# Reading the interface between a minibinder and an RNA phosphodiesterase

The starting design is a helical minibinder of 92 residues that lays its fourth helix across an RNA 2',3'-cyclic phosphodiesterase from Eubacteriales, with its first and third helices in support. All structures and binding outcomes here are computed predictions, not laboratory measurements.

Target sequence: MRLFIGIDLPDKMKQNLFQLQSELRGYGVKGSWKAIENLHITLEFLGELESDAIPILTNSLSKVTSNHKPFNLSIKGLGAFPSLKKPNILWSALEENLILLHHLRDELHTELIKSGYNLEERPFKPHITLVSRPKLEAVDLAEFHTKKIGEFTVKDVVLFESRHIKGKLTYIDLFRVNLPLF

Starting binder sequence: SPSYYDEFEEAAEEVLALADGDAKARLEKHFAEWKKIYVKVSKAGGGKRKALIAKLNPVSLKMADVMLEVLEKAGDQEALDLVYEFVEEIYQ

Structure prediction before any mutation:
């Protein structure tokens, strides 16, 4: 099973990001577009694991999330990996409460290592992928740098399975944990 | 060693079997360089591993670019999505 842990987005945020994708297409941007239903924030990528990993992952996720209250995030602007001059990935940025988002991800990462997962040590760069292998072809994207997409409350964290169903990339909710109010 | 580099290696072997002409030659060259580094990565831990991965990732991206060219031409969406996932993962 290909597994990752992430934050799902409310339907309104997915619709707003889909509108951004449509605007980028209208400017002539081409590539492999993330389907609206698959828009998300990745916290930790786990790769290919056996199904017996699921109980360990769900216990770790429940333990970590019990220490984190819901918090707001803002979605704003456009970025790229490695850069807008020669992008492999275009993404929308996150703002506000990034310290809280980093704390949630870093505690999860530490707990998974403690549980025996061999994860790479690298910076967490929170983002929402819009299109892979983009072709910009002298497109000026300057107006998108300050574009506000929306805001939402992070209320839960999800263990996803990444699978192709009838040739379509599909993310399946295996386990969803609410952040406690208190 | 991380499972997604092993999966990337396997995907590269499969794409190499599909490739022809110039694309095959370019992939062979980058993959040979990649394998020399990855043998060292698989034996290393801690700071040594991190430094070797920093050398491996630029070569991985050169490989991925050729692999995507071949896979786009073949129309293999499942393999394309696997390579896109790997590319995104090594930037995080």
């Amino acid at each position: 099973m290909r597994l990752f842990i992430g934050i799902d987005l409310p339907d309104k945020m997915k619709q707003n990001l889909f509108q951004l994708q449509s605007e980028l297409r209208g400017y002539g941007v081409k590539g492999s577009w993330k389907a609206i239903e698959n828009l998300h924030i990745t916290l930790e990528f786990l790769g290919e694991l056996e199904s017996d990993a699921i109980p360990i992952l769900t216990n770790s996720l429940s333990k970590v999330t019990s220490n984190h209250k819901p918090f707001n995030l803002s979605i704003k602007g456009l970025g790229a990996f490695p850069s807008l001059k020669k992008p492999n990935i275009l993404w929308s940025a996150l703002e506000e409460n990034l310290i809280l988002l980093h704390h949630l991800r870093d505690e999860l990462h530490t707990e998974l290592i403690k549980s025996g997962y061999n994860l790479e040590e690298r910076p967490f760069k929170p983002h929402i992928t819009l299109v892979s292998r983009p072709k910009l072809e002298a497109v000026d994207l300057a107006e998108f740098h300050t574009k506000k997409i929306g805001e939402f409350t992070v209320k839960d964290v999800v263990l996803f399975e990444s699978r192709h169903i009838k040739g379509k990339l599909t993310y399946i909710d295996l386990f969803r944990v609410n952040l406690p109010l208190f | 060693s991380p499972s997604y580099y092993d999966e990337f290696e396997e995907a590269a072997e499969e794409v190499l079997a599909l490739a022809d002409g110039d694309a095959k030659a370019r992939l062979e060259k980058h993959f040979a360089e990649w394998k020399k580094i990855y043998v060292k990565v698989s034996k290393a831990g801690g700071g040594k591993r991190k430094a070797l991965i920093a050398k491996l990732n630029p070569v991985s991206l050169k490989m991925a670019d050729v692999m995507l060219e071949v896979l786009e031409k073949a129309g293999d969406q499942e393999a394309l999505d696997l390579v896109y996932e790997f590319v995104e993962e090594i930037y995080q």

Along helix 4, binder Glu85 forms a salt bridge with target Arg2, binder Glu88 hydrogen-bonds to target His127 and Thr129, and binder Tyr91 rests against target Phe81, Pro82 and Asn88. From helix 3, the binder's Asp65, Leu68 and Glu72 gather around Arg133 in a target loop. Another target loop carries Glu120, which pairs with binder Arg49, and Arg122, which meets binder Tyr4, Glu89 and Gln92.

Each trial is compared with the baseline, meaning the best design so far.

## L68K/E72K

What does L68K/E72K do to the strength of the complex? It is predicted to weaken it greatly. In the baseline, binder Leu68 lies against target Arg133 while binder Glu72 pairs with its charge. With the lysines, the binder has no reliable modelled position. Repulsion from the arginine is a plausible cause, though this trial cannot divide the blame between the replacements.

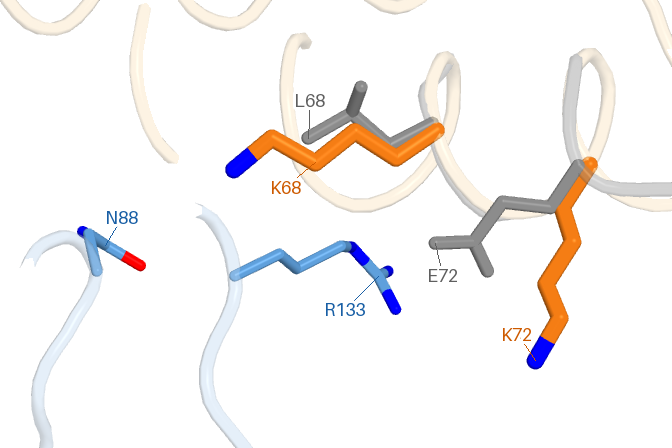
L68K/E72K overlaid on the baseline pose near target Asn88 and Arg133, with old side chains gray, new ones orange and target residues blue. Dashes in these pictures mark polar contacts in a single prediction; the discussion ignores those that don't recur across predictions.

## E88L

Is E88L expected to increase affinity for the target? No, a large decrease is expected. Binder Glu88 sits against target Ile89 and hydrogen-bonds to His127 and Thr129, whereas the leucine variant finds no convincing pose. Leucine offers a hydrocarbon surface but no side-chain hydrogen bonds, which suggests that the polar tip of glutamate matters.

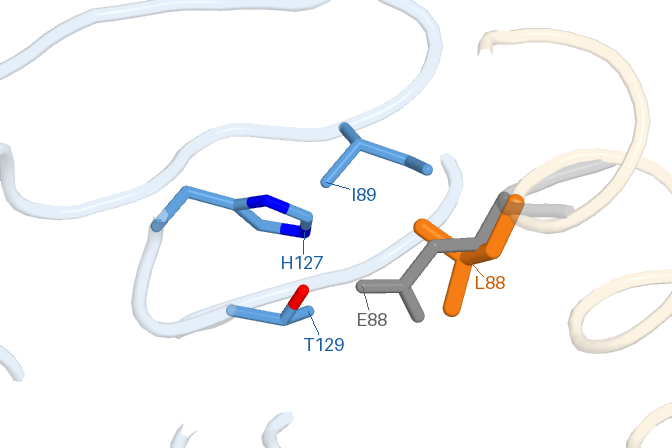
E88L overlaid on the baseline pose, with target Ile89, His127 and Thr129.

## E72L

Would E72L tighten or loosen the grip on the target? It would loosen it sharply, according to the prediction. Binder Glu72 gives up its salt bridge to target Arg133, and the leucine only grazes target His102 in a shifted pose. Binder Leu68 also leaves Arg133, and binder Arg49 and Glu88 lose their bonds to target Glu120 and His127, respectively. The acid may help hold the whole binder in register.

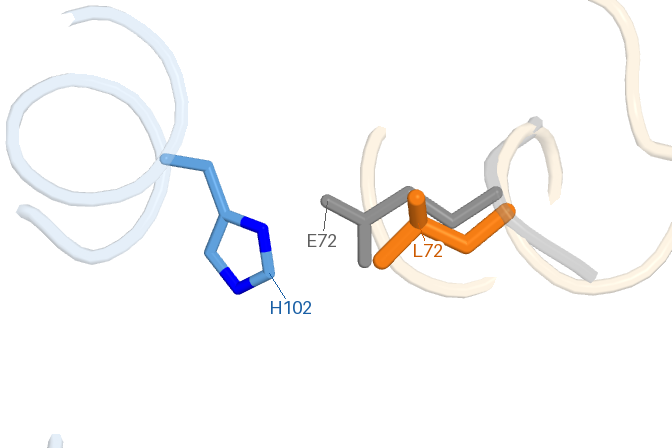
E72L near target His102, with the old binder overlaid on the new pose.

## Y91H/Q92W

Is there any binding benefit from Y91H/Q92W? None: the pair is predicted to be a serious liability. Binder His91 keeps the tyrosine's contacts with target Phe81, Pro82 and Asn88, hydrogen bond included. Binder Trp92 leans on target Arg122 and His127 but lacks the backbone hydrogen bond that Gln92 makes to Arg122.

Nearby, binder Glu88 trades target Ile89 and His127 for Lys34 and Ser132. That rearrangement may contribute, but neither replacement can be singled out.

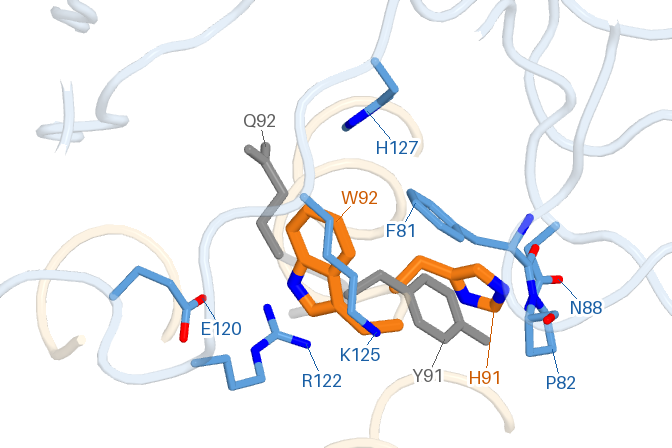
Y91H/Q92W among target Phe81, Pro82, Asn88, Arg122 and His127.

## Y91F

What does Y91F do to the strength of the complex? It weakens it in the prediction. Binder Phe91 still covers target Phe81 and Pro82, but without the hydroxyl it neither bonds to nor rests on Asn88. Binder Glu89 also loses its salt bridge to target Arg122. The cost may come from these losses together, so it does not establish that the hydroxyl is essential.

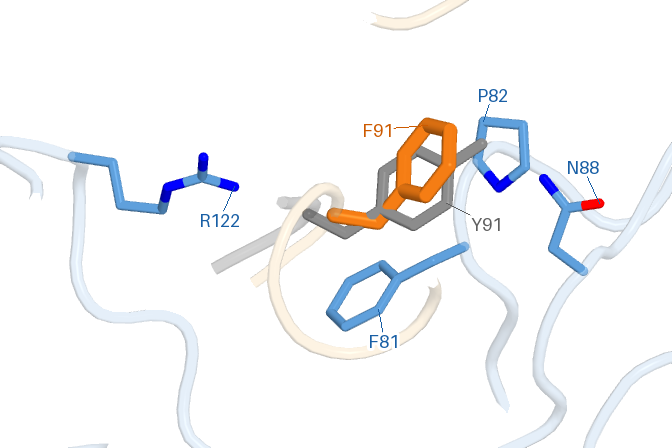
Y91F with target Phe81, Pro82, Asn88 and Arg122.

## Q77K

Is Q77K expected to raise affinity? No, little change is expected. On helix 4, binder Gln77 only brushes target Ser32 and His164, and the lysine finds no lasting partner, as befits a peripheral position. Binder Glu88 loses its hydrogen bonds to target His127 and Thr129 but gains a salt bridge to Lys34, which may compensate.

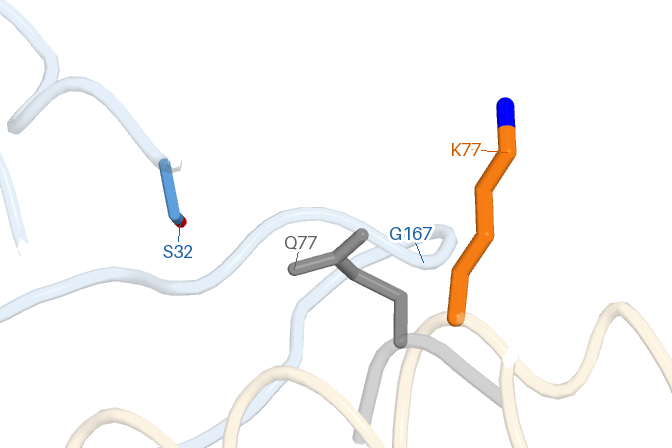
Q77K with target Ser32 and Gly167.

## E88F

Would E88F tighten or loosen the binder's hold? A much looser hold is predicted. The variant cannot be placed with confidence, so there are no new contacts to compare with those of binder Glu88 at target Ile89, His127 and Thr129. An aromatic ring fares as poorly as leucine, again suggesting that hydrophobic bulk cannot stand in for the carboxylate.

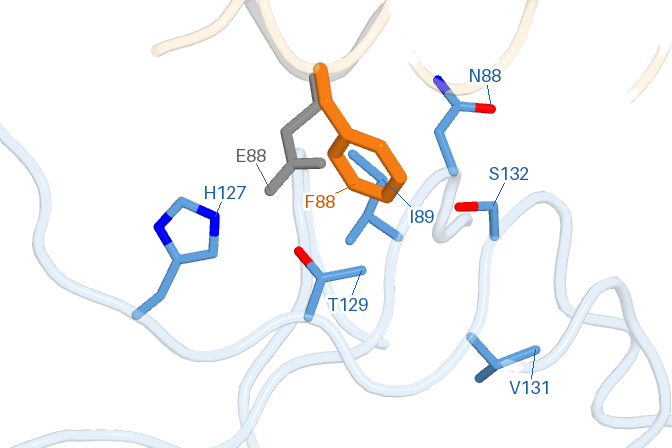
E88F overlaid on the baseline pose, with target residues including Ile89, His127 and Thr129.

## V87Y

Does V87Y bring any binding benefit? Neither benefit nor harm is predicted. Binder Val87, on helix 4, only skims target Asn88 and Ile89. The longer tyrosine reaches Asn88 to pack and hydrogen-bond, but a new bond may do little more than replace one with water. The starting design remains the baseline.

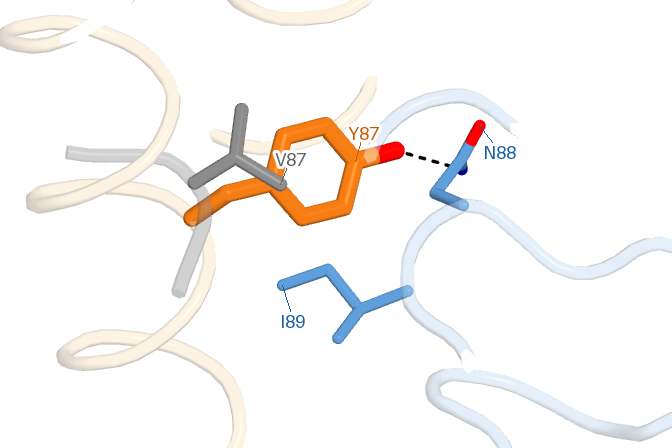
V87Y beside target Asn88 and Ile89.

## N57D

What does N57D do to the strength of the complex? It is predicted to strengthen it greatly. Binder Asn57, on helix 3, has no consistent target partner, while aspartate forms a salt bridge with target Arg122. The side chains are nearly the same shape, so charge is the likely explanation.

Target Arg122 also gains a hydrogen bond with binder Tyr5 and gives up its salt bridge to binder Glu89, while binder Glu88 settles against target Phe45. N57D is carried forward as the new baseline.

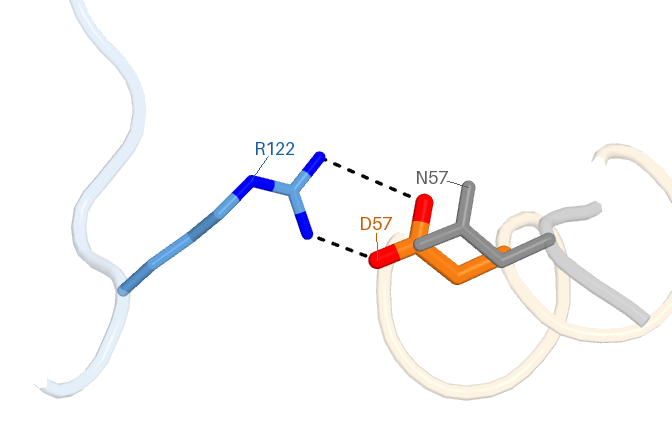
N57D beside target Arg122.

## Y91F/Q92F

Is Y91F/Q92F expected to increase affinity? No, it should stay about level with the N57D baseline. Binder Phe91 leaves the patch that the tyrosine occupies and makes only glancing contact with target Arg122. Meanwhile, binder position 92 moves from target Phe45 to Phe81, Pro82 and Asn88. One ring appears to fill in for the other, and the pair is not kept.

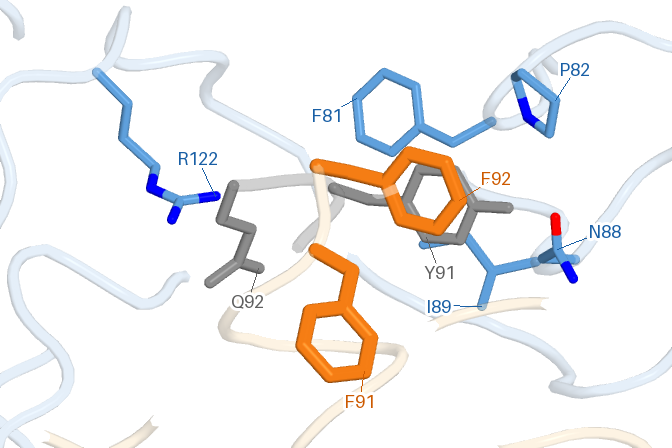
Y91F/Q92F with target Phe81, Pro82, Asn88, Ile89 and Arg122, the old binder overlaid on the new pose.

## E88S

Would E88S tighten or loosen the grip? The modelled grip is far looser. In this baseline, binder Glu88 lies against target Phe45, Ile89 and Thr129 and hydrogen-bonds to Thr129. With serine, no dependable pose emerges. Serine is polar but short and neutral, so together with leucine and phenylalanine it points to a need for glutamate's charge, its reach or both.

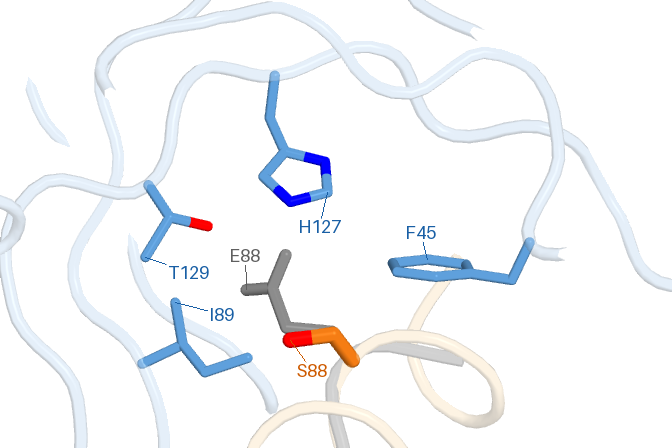
E88S overlaid on the baseline pose, with target Phe45, Ile89, His127 and Thr129.

## S1Y

Any binding benefit from S1Y? None, as it is a predicted liability. Binder Ser1, at the tip of the chain, lightly touches target Tyr117 and Asn118, and tyrosine merely brushes Asn118. Elsewhere some contacts form, but salt bridges disappear between binder Arg49 and target Glu120, and between binder Glu72 and target Arg133. The local contacts do not explain the decline, so the cost may be indirect.

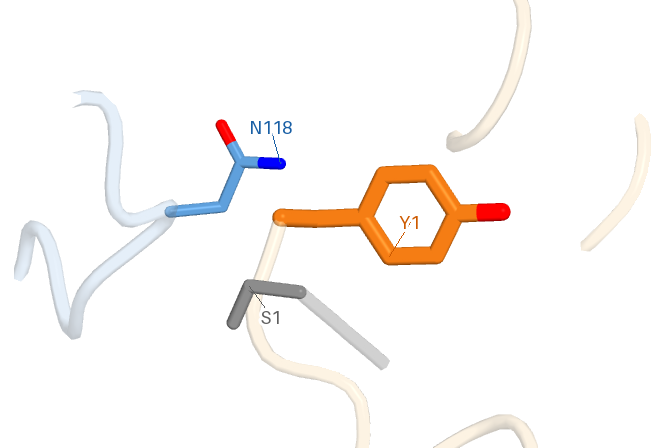
S1Y near target Asn118, with the old binder overlaid on the new pose.

## E72I

How does E72I affect the strength of the complex? The computed complex is much weaker. Binder Glu72 both rests on target Arg133 and pairs with its charge, while isoleucine holds no lasting contact with the target. The salt bridge from binder Arg49 to target Glu120 goes too. As with leucine, the likely problem is that a hydrocarbon cannot answer the arginine's charge.

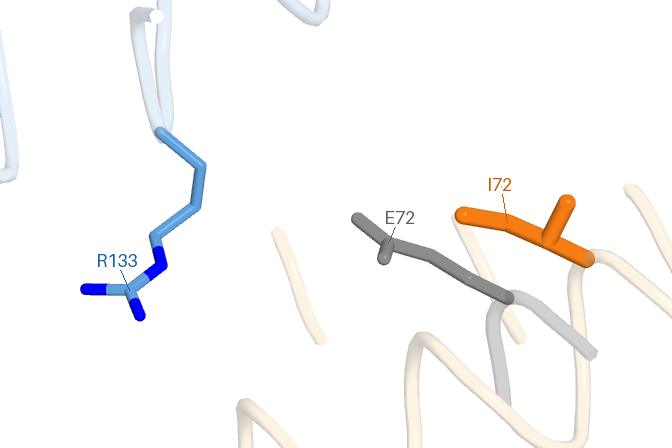
E72I beside target Arg133.

## Y91V

Is Y91V expected to improve affinity? No, it is expected to make no real difference, and it is not kept. Binder Val91 still meets target Phe81, Pro82 and Asn88, though it loses the hydrogen bond to Asn88 and the contact with Ile89. Binder Val87 and Gln92 move in on target Asn88 and Phe81, respectively. In this baseline at least, a ring seems dispensable when neighbors help cover the patch.

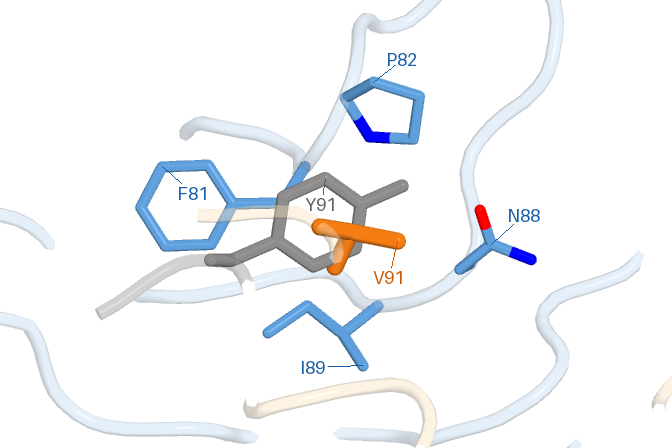
Y91V with target Phe81, Pro82, Asn88 and Ile89.

## I53V

Would I53V tighten or loosen the grip on the target? It is predicted to tighten it. On helix 3, binder Ile53 presses against target Glu120, whereas the smaller valine only just reaches Glu120 and Arg122. New hydrogen bonds join the backbone of binder Ser1 to target Asn118, and binder Gln92 to target Glu44. Less hydrocarbon may suit this charged loop, though the contacts do not settle the cause. I53V joins N57D in the baseline.

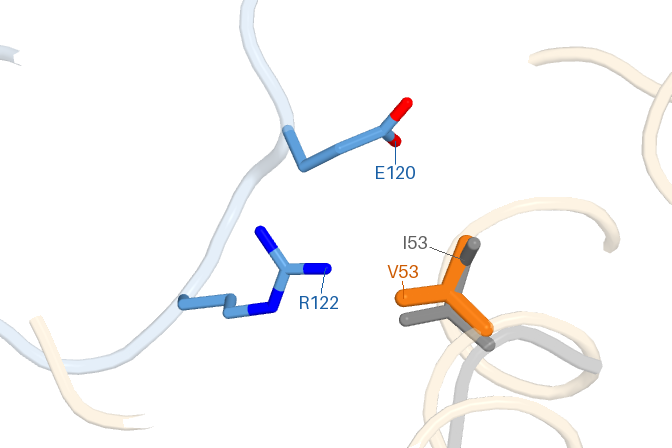
I53V near target Glu120 and Arg122.

## Y4F/Y5F

Is there any binding benefit from Y4F/Y5F? Yes, a benefit is predicted. On helix 1, binder Tyr4 lies against target Phe45 and Gly47, while Phe4 rests on Arg122 instead. Binder Phe5 keeps its predecessor's contact with target Glu120 but loses the hydrogen bond to Arg122.

An aromatic ring can interact favorably with arginine, which may help here, but neither replacement is tested alone. Both enter the baseline.

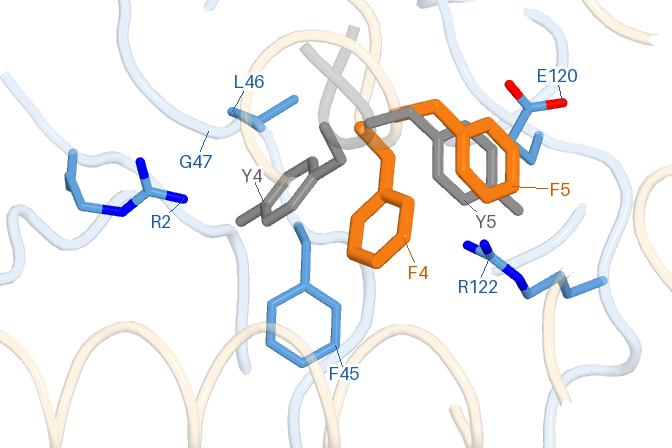
Y4F/Y5F with target residues including Phe45, Gly47, Glu120 and Arg122.

## E78I

What does E78I do to the strength of the complex? Nothing notable is predicted. Binder Glu78, on helix 4, sits against target His164, and isoleucine does the same. This contact apparently does not depend on charge, and the baseline keeps its glutamate.

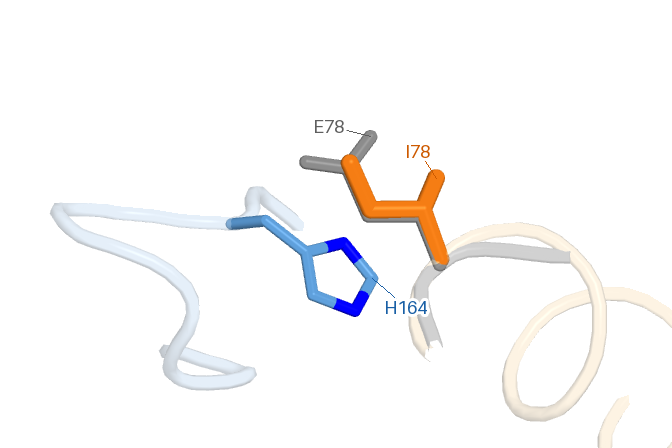
E78I beside target His164.

## The resulting design

The best design overall is Y4F/Y5F/I53V/N57D. Its predicted binding is far better than that of the start, and its interface is modelled with confidence.

Final binder sequence: SPSFFDEFEEAAEEVLALADGDAKARLEKHFAEWKKIYVKVSKAGGGKRKALVAKLDPVSLKMADVMLEVLEKAGDQEALDLVYEFVEEIYQ

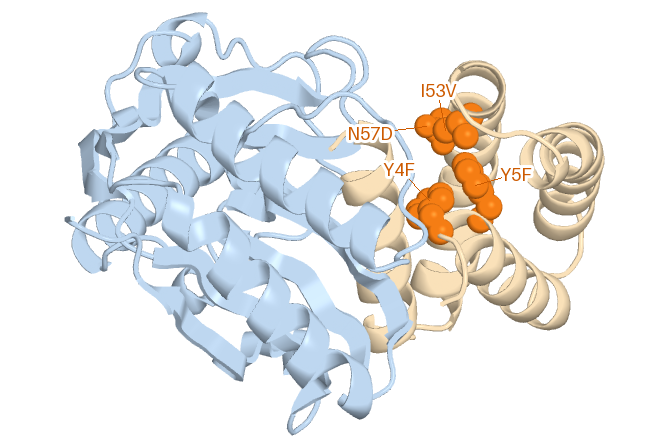
The final complex, with the target pale blue, the binder pale orange and the side chains of Y4F/Y5F/I53V/N57D as orange spheres.

## What this target wants from a binder

Above all, the predictions favor well-placed acids: binder Asp57 facing target Arg122, binder Glu72 facing target Arg133, and binder Glu88 reaching target His127 and Thr129. Placement seems to matter more than overall charge, since binder position 78 does as well with isoleucine.

Near target Glu120 and Arg122, they favor valine over isoleucine at binder position 53, and phenylalanines over tyrosines at 4 and 5, taken as a pair. The target's Phe81 and Pro82 appear to suit nonpolar cover. Binder Tyr91 provides it, and with Asp57 present, Y91V or Y91F/Q92F serves about equally well.

The predictions argue most strongly against leucine, phenylalanine or serine at binder position 88, leucine or isoleucine at 72, and the pairs L68K/E72K and Y91H/Q92W. They also disfavor S1Y and, in the starting design, Y91F alone.